# Mutating a nanobody against ribosomal protein eS17

The target is small ribosomal subunit protein eS17 from Methanopyrus kandleri.

Target sequence: MGKVRPTFVKRPAREIVEKYEEYLTTDFEHNKKVVEIVARPKTKKLRNMIAGYVTHLMRLKERQREEGTE

Starting nanobody: QLQLQESGPGLVKPSETLSLTCTVSGGPVITVLSRLGWIRQPPGKGLEWIGHITGGGRTKYNPSLENRVTISVDTSKNQFSLKLSSVTAADTAVYYCARQDLDPDTDQYSDYRGQGTLVTVSS

Modelled complex:
């Protein structure tokens, strides 16, 4: 549980997960490369914030899959 | 130019595992927006998709084959592979390795395919 993310981070992150989920992982460094290519954020700080939220969303999705398959 | 080449035994005995390798030249084996996959064409039939693995490591397999298929990547050898277990004569086909790269600016794919290799399942 972390701090609330701003909409300018959360909205792009949700859109990226929705469109590119099959290319994303639970690894931040991998997801950072995907975010750089598909969204071209203006700054490294913004890229890292979006990639962090993408990674958070992916980790939640993977936990839900594991629970659903039990 | 990026090129794909299949290699592996052309003859496999029934009940054994079919194992093929695809060597990629002219670039890295996989990128973050790549799919690497296998398709096959049984004699006298159309193309059948076997499955793929993405740059993120996520696999998807043809439901009719999914319990017998494994696709994996070896970046150190610039190769990816197919293993198909418990083969029968129905698995005799020409096997092709394939790659798709997504261009996120145009939403179009660049497609690459090997020349194909015949694998015969026979005792």
């Amino acid at each position: 549980m972390g701090k609330v993310r701003p909409t300018f981070v959360k909205r792009p992150a949700r859109e990226i997960v929705e469109k590119y989920e099959e290319y994303l992982t639970t690894d931040f460094e991998h997801n950072k490369k995907v975010v750089e290519i598909v969204a071209r954020p203006k700054t490294k700080k913004l890229r890292n914030m979006i990639a962090g939220y993408v990674t958070h969303l992916m980790r939640l999705k993977e936990r839900q899959r594991e629970e659903g398959t039990e | 130019q990026l090129q794909l080449q299949e290699s592996g035994p052309g003859l496999v005995k029934p009940s054994e595992t079919l194992s093929l390798t695809c060597t990629v030249s002219g670039g890295p084996v996989i990128t973050v927006l790549s799919r690497l996959g296998w398709i096959r064409q049984p004699p006298g039939k159309g193309l059948e998709w076997i499955g793929h693995i993405t740059g993120g490591g996520r696999t998807k397999y043809n439901p009719s084959l999914e319990n017998r298929v494994t696709i994996s990547v070896d970046t150190s050898k610039n190769q990816f592979s197919l293993k198909l277990s418990s083969v029968t004569a129905a698995d005799t086909a020409v096997y092709y390795c394939a790659r798709q790269d997504l261009d996120p600016d145009t939403d179009q794919y660049s497609d690459y395919r090997g020349q194909g290799t015949l694998v015969t399942v026979s005792s």

Structures and binding changes alike come from computer predictions of each variant's interface, not from measurement.

## 1. Threonine 31 to glycine

The nanobody's Thr31, in CDR1, makes no consistent target contact. What happens when it becomes glycine?

Result: Predicted affinity falls, and the starting design remains the template. Gly31 has no steady partner either, but the nanobody docks differently, perhaps because glycine loosens the loop.

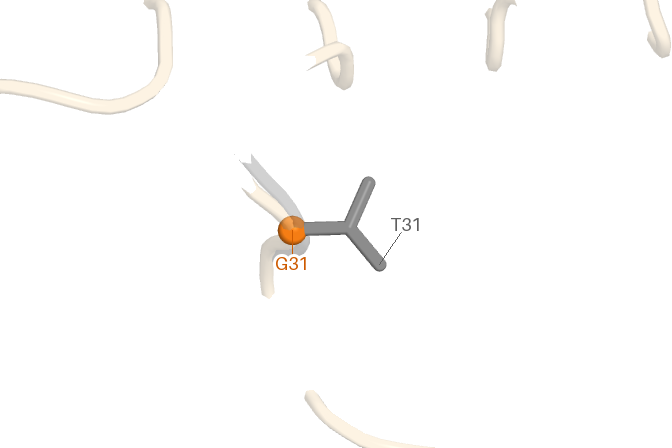
Threonine 31 to glycine, with the old binder overlaid on the new pose; close-ups show old side chains gray, new ones orange and any target residues blue. These views use one predicted model apiece and draw its polar contacts as dashes; only those that persist from model to model count as bonds in the text.

## 2. Arginine 58 to tryptophan

In CDR2, Arg58 meets the target by packing against Glu22, hydrogen-bonding to Leu24's backbone and pairing with Glu62, while lying near the like-charged Arg65. How does tryptophan compare?

Result: Predicted affinity is about the same, so arginine stays. Trp58 keeps the Glu22 and Leu24 contacts, and losing a repulsion may offset losing a salt bridge.

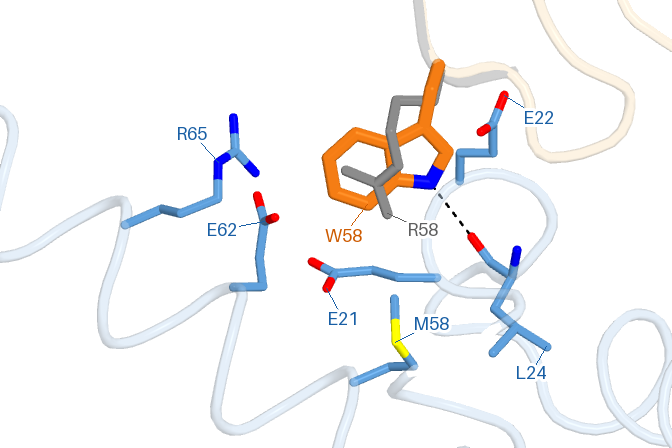
Arginine 58 to tryptophan, with target Glu22, Leu24, Glu62 and Arg65.

## 3. Valine 32 to leucine, glutamine 108 to glutamate

CDR1's Val32 rests against target His30, Lys33 and Val34, while CDR3's Gln108 has no regular partner. What does mutating both do?

Result: The mutant scores about level with the template and is set aside. In an altered pose, Leu32 meets target Val17, Leu57 and Lys61, so similar outcomes can hide different interfaces.

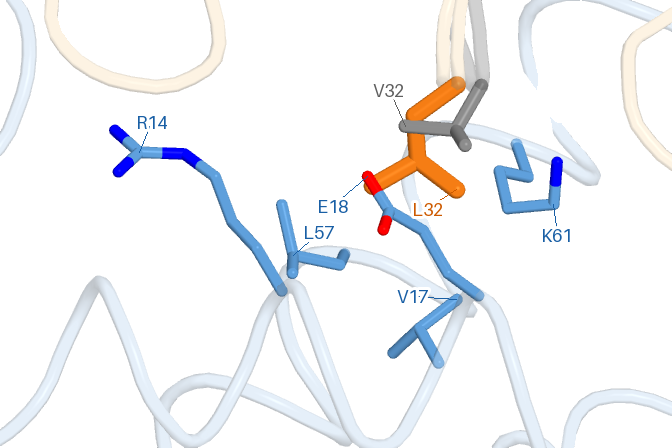
Valine 32 to leucine, poses overlaid, with target Val17, Leu57 and Lys61.

## 4. Glycine 55 to leucine

Gly55 in CDR2 only grazes target His30. How does leucine fare here?

Result: The mutation is computed to be unfavorable and is dropped. The nanobody shifts, placing Leu55 against target Glu18; the original pose may lack room for it.

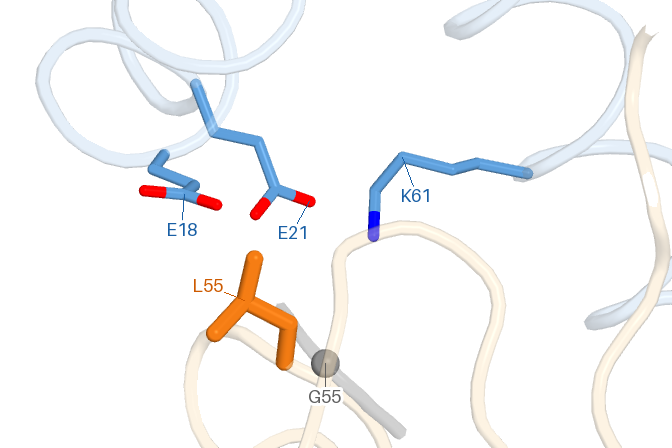
Glycine 55 to leucine, poses overlaid, with target Glu18, Glu21 and Lys61.

## 5. Glycine 56 to alanine, glutamine 108 to glutamate

CDR2's Gly56 brushes target Tyr23, Thr25 and His30, and the nanobody's Gln108 has no lasting contact. What follows when both change?

Result: Predicted affinity rises slightly, and this mutant becomes the template. Ala56 settles against target Tyr23 and Leu24, while Glu108 stays unengaged. The added methyl is the likelier contributor, though this pair cannot establish that.

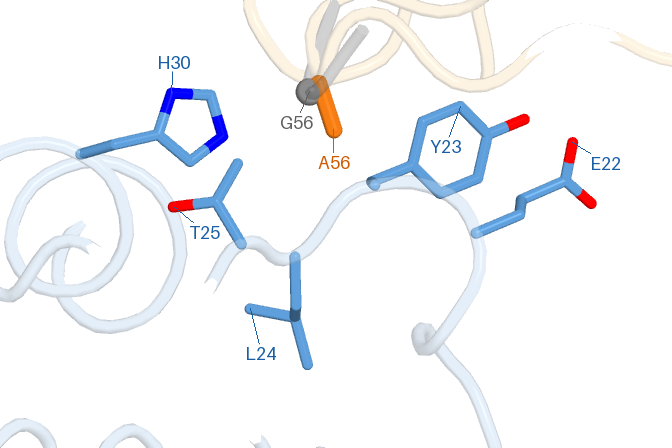
Glycine 56 to alanine, with target Tyr23, Leu24, Thr25 and His30.

## 6. Leucine 33 to methionine

Leu33 in CDR1 lies against target Tyr23 and Val38. Does flexible methionine make a difference?

Result: Computed affinity hardly moves, and leucine is retained. Met33 additionally reaches target Tyr20 and Ile37, yet either hydrophobic side chain seems to serve this patch.

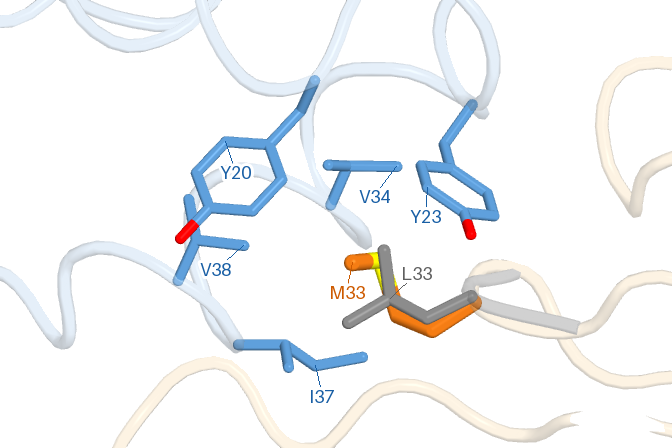
Leucine 33 to methionine, with target Tyr20, Tyr23, Ile37 and Val38.

## 7. Valine 32 to tryptophan, alanine 56 to serine

The nanobody's Val32 contacts target His30, Lys33 and Val34, and its Ala56 contacts Tyr23 and Leu24. What do an aromatic ring and a hydroxyl bring?

Result: The pair is expected to reduce affinity and is discarded. In a different pose, Trp32 lies among target residues including Val17, Met58 and Lys61, and both new residues hydrogen-bond to target Glu21. Tryptophan's bulk may drive the move, but serine could contribute.

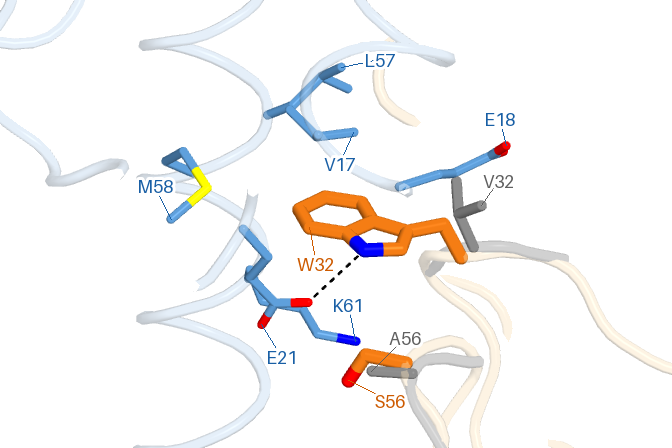
Valine 32 to tryptophan and alanine 56 to serine, poses overlaid, with target Val17, Glu21, Met58 and Lys61.

## 8. Threonine 54 to lysine, proline 104 to tryptophan

CDR2's Thr54 sits against target Glu22 and Tyr23, hydrogen-bonding to Glu22's backbone, while CDR3's Pro104 touches target Tyr20 and Val38. How do larger residues perform?

Result: This mutant scores far below the template, which stands. No reliable pose emerges. Either mutation could crowd the interface, and replacing proline may also relax CDR3.

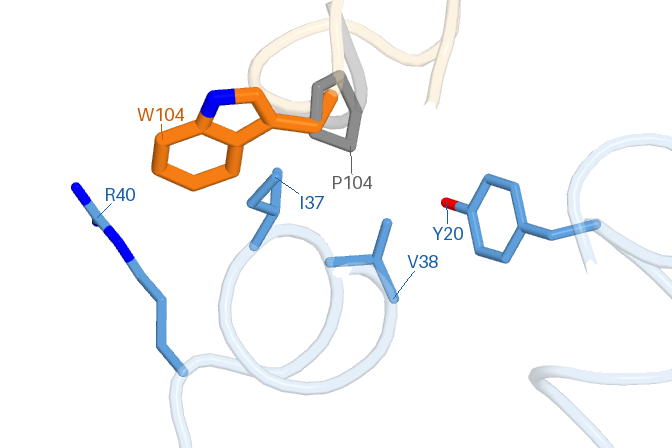
Proline 104 to tryptophan, with target Tyr20, Ile37, Val38 and Arg40.

## 9. Serine 34 to tyrosine, aspartate 105 to glutamate

Ser34 in CDR1 skims target Tyr23, and Asp105 in CDR3 forms a salt bridge with target Arg40. What comes of enlarging both?

Result: The pair is computed to be roughly neutral and is not kept. Tyr34 still only skims Tyr23, and Glu105 scarcely reaches Arg40. That bridge may be dispensable, or packing shifts elsewhere may compensate.

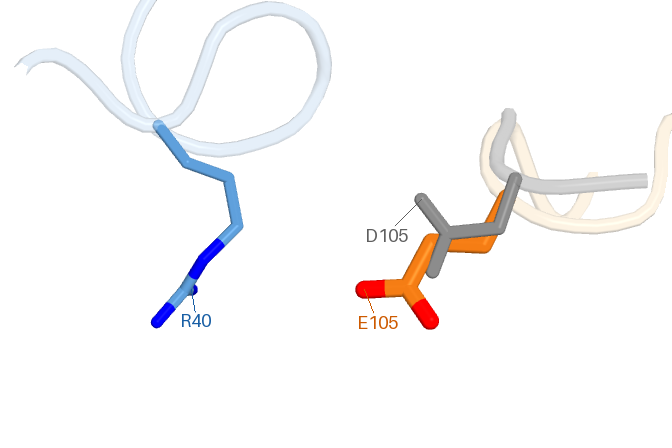
Aspartate 105 to glutamate, with target Arg40.

## 10. Valine 32 to leucine, threonine 106 to isoleucine

The nanobody's Val32 touches target His30, Lys33 and Val34, whereas CDR3's Thr106 has no stable contact. How does this more hydrophobic pair compare?

Result: Predicted affinity rises, and both mutations join the template. Leu32 covers target Lys33, Val34 and Ile37, while Ile106 finds no steady partner. Leucine's reach to the nonpolar Ile37 may help, but its effect is not isolated, and with different accompanying residues in mutant 3 no gain appears.

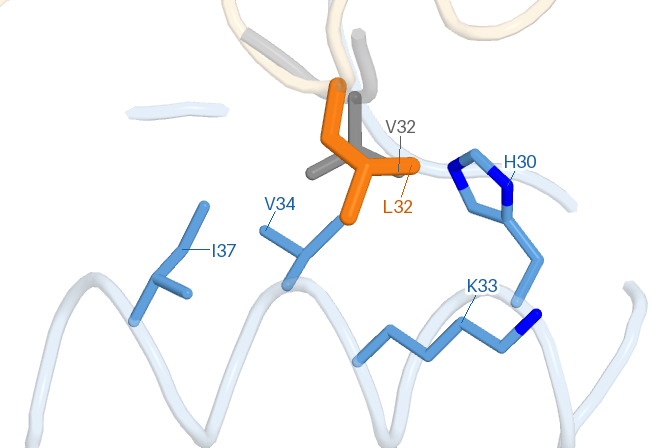
Valine 32 to leucine, with target His30, Lys33, Val34 and Ile37.

## 11. Alanine 56 to glycine

The nanobody's Ala56 nestles against target Tyr23 and Leu24. What happens when it alone reverts?

Result: The reversion scores below the template, so alanine stays. Gly56 makes only glancing contact with target Tyr23, Thr25 and His30. This isolates alanine's benefit, which probably comes from its methyl filling a small gap.

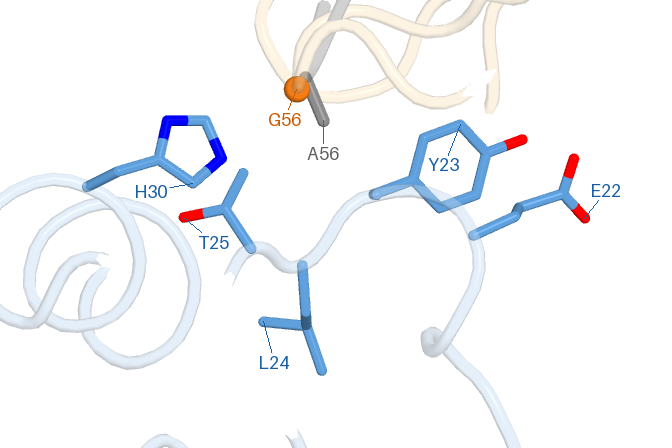
Alanine 56 to glycine, with target Tyr23, Leu24, Thr25 and His30.

## 12. Threonine 54 to arginine

The nanobody's Thr54 hydrogen-bonds to the backbone of target Glu22 and leans on Glu22 and Tyr23. What does a positive charge do beside that glutamate?

Result: Predicted affinity falls sharply, and threonine is kept. The complex cannot be modelled with confidence. As with lysine in mutant 8, a long, charged side chain may not fit where threonine approaches the target's backbone.

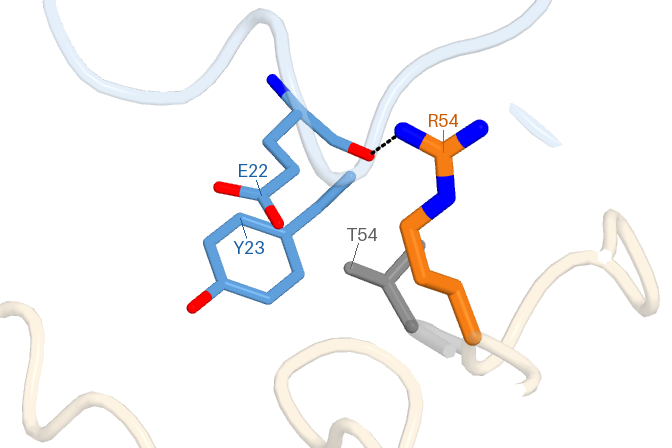
Threonine 54 to arginine, with target Glu22 and Tyr23.

## 13. Leucine 33 to aspartate, leucine 102 to valine

CDR1's Leu33 contacts target Tyr23 and Val38, and CDR3's Leu102 contacts target Tyr20. How do these shorter residues fare?

Result: Together they are computed to be strongly unfavorable, and neither is adopted. The pose is uncertain. Burying aspartate's charge in a nonpolar patch is a plausible cause, though valine's shorter reach may also matter.

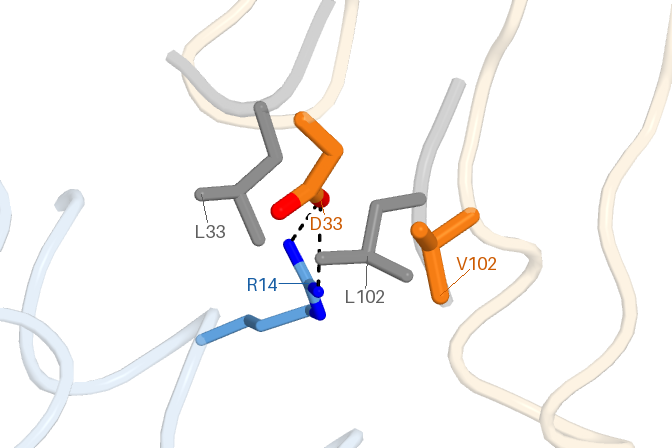
Leucine 33 to aspartate and leucine 102 to valine, poses overlaid, with target Arg14.

## 14. Glycine 55 to glutamate

The nanobody's Gly55 lies just within reach of target His30. What does an acidic side chain do?

Result: It is expected to reduce affinity, leaving the template unchanged. Glu55 hardly engages His30, while the nanobody's Ala56 loses target Leu24 and its Asp107 loses a salt bridge to target Lys19. Accommodating glutamate may nudge the interface out of place.

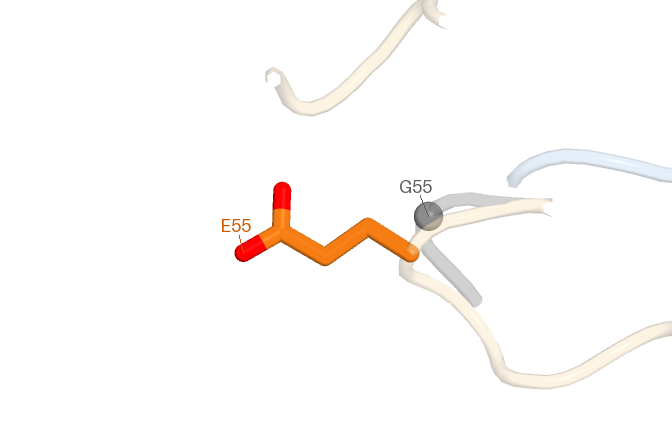
Glycine 55 to glutamate, with no target residue near enough to draw.

## 15. Leucine 32 to tryptophan

The nanobody's Leu32 lies along Lys33, Val34 and Ile37 of a target helix. How does tryptophan perform as a lone mutation?

Result: The mutant scores far below the template, so leucine remains. No dependable pose is found. The ring is probably too bulky for this site, consistent with mutant 7.

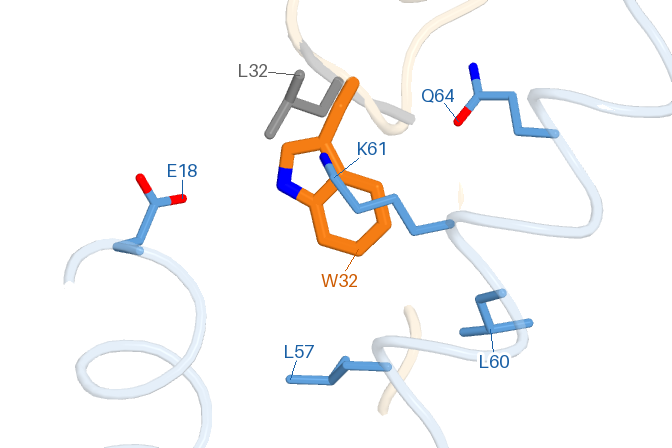
Leucine 32 to tryptophan, poses overlaid, with target Glu18, Leu57, Leu60 and Lys61.

## 16. Glycine 55 to alanine

The nanobody's Gly55 has only marginal contact with target His30. What does adding a methyl do?

Result: The mutation is computed to be slightly favorable and enters the template. Ala55 still only grazes His30, so contacts do not explain the gain. Alanine might steady the loop without the bulk of leucine or glutamate.

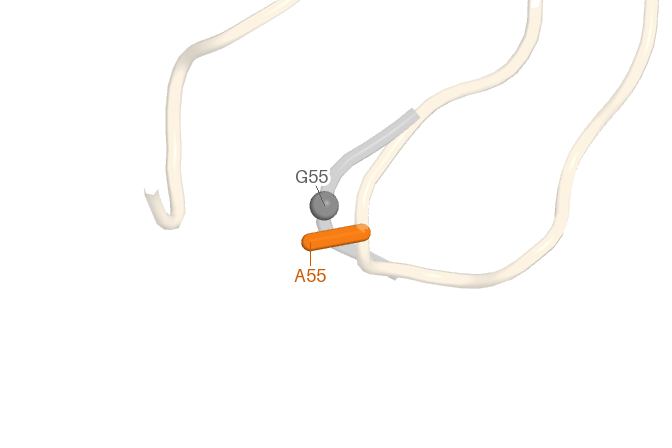
Glycine 55 to alanine, with no target residue near enough to draw.

## What the predictions favor

The best design is mutant 16, whose predicted binding is far better than the starting nanobody's. It carries valine 32 to leucine, glycine 55 to alanine, glycine 56 to alanine, threonine 106 to isoleucine and glutamine 108 to glutamate.

Final sequence: QLQLQESGPGLVKPSETLSLTCTVSGGPVITLLSRLGWIRQPPGKGLEWIGHITAAGRTKYNPSLENRVTISVDTSKNQFSLKLSSVTAADTAVYYCARQDLDPDIDEYSDYRGQGTLVTVSS

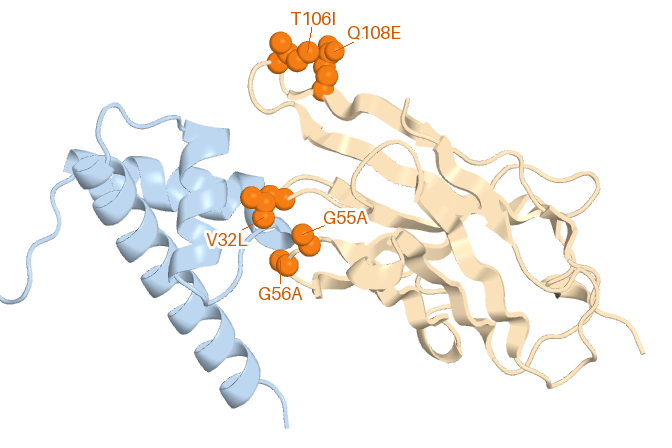
The final complex, with the target pale blue, the nanobody pale orange and mutated side chains as orange spheres.

In this confidently modelled interface, nanobody Leu32, Leu33, Leu102 and Pro104 cover a largely nonpolar surface formed by target Tyr20, Tyr23, Val34, Ile37 and Val38. The predictions favor medium-sized hydrophobic residues here, with methionine also accepted at 33.

In CDR2 they favor compact residues: threonine at 54 to hydrogen-bond with the target's backbone, alanine at 56 against target Tyr23 and Leu24, and, slightly, alanine at 55. Position 58 accepts arginine or tryptophan.

Polar contacts complete the interface. Nanobody Arg35 and His52 engage target Glu22, while its Asp105, Asp107 and Tyr109 pair with target Arg40, Lys19 and Tyr23, respectively. Of these positions only 105 is varied, so their importance remains uncertain.

The predictions disfavor glycine at nanobody positions 31 and 56, tryptophan at 32, arginine at 54, and leucine or glutamate at 55. They also strongly disfavor Lys54 with Trp104, and Asp33 with Val102, although those mutations are tested only in pairs.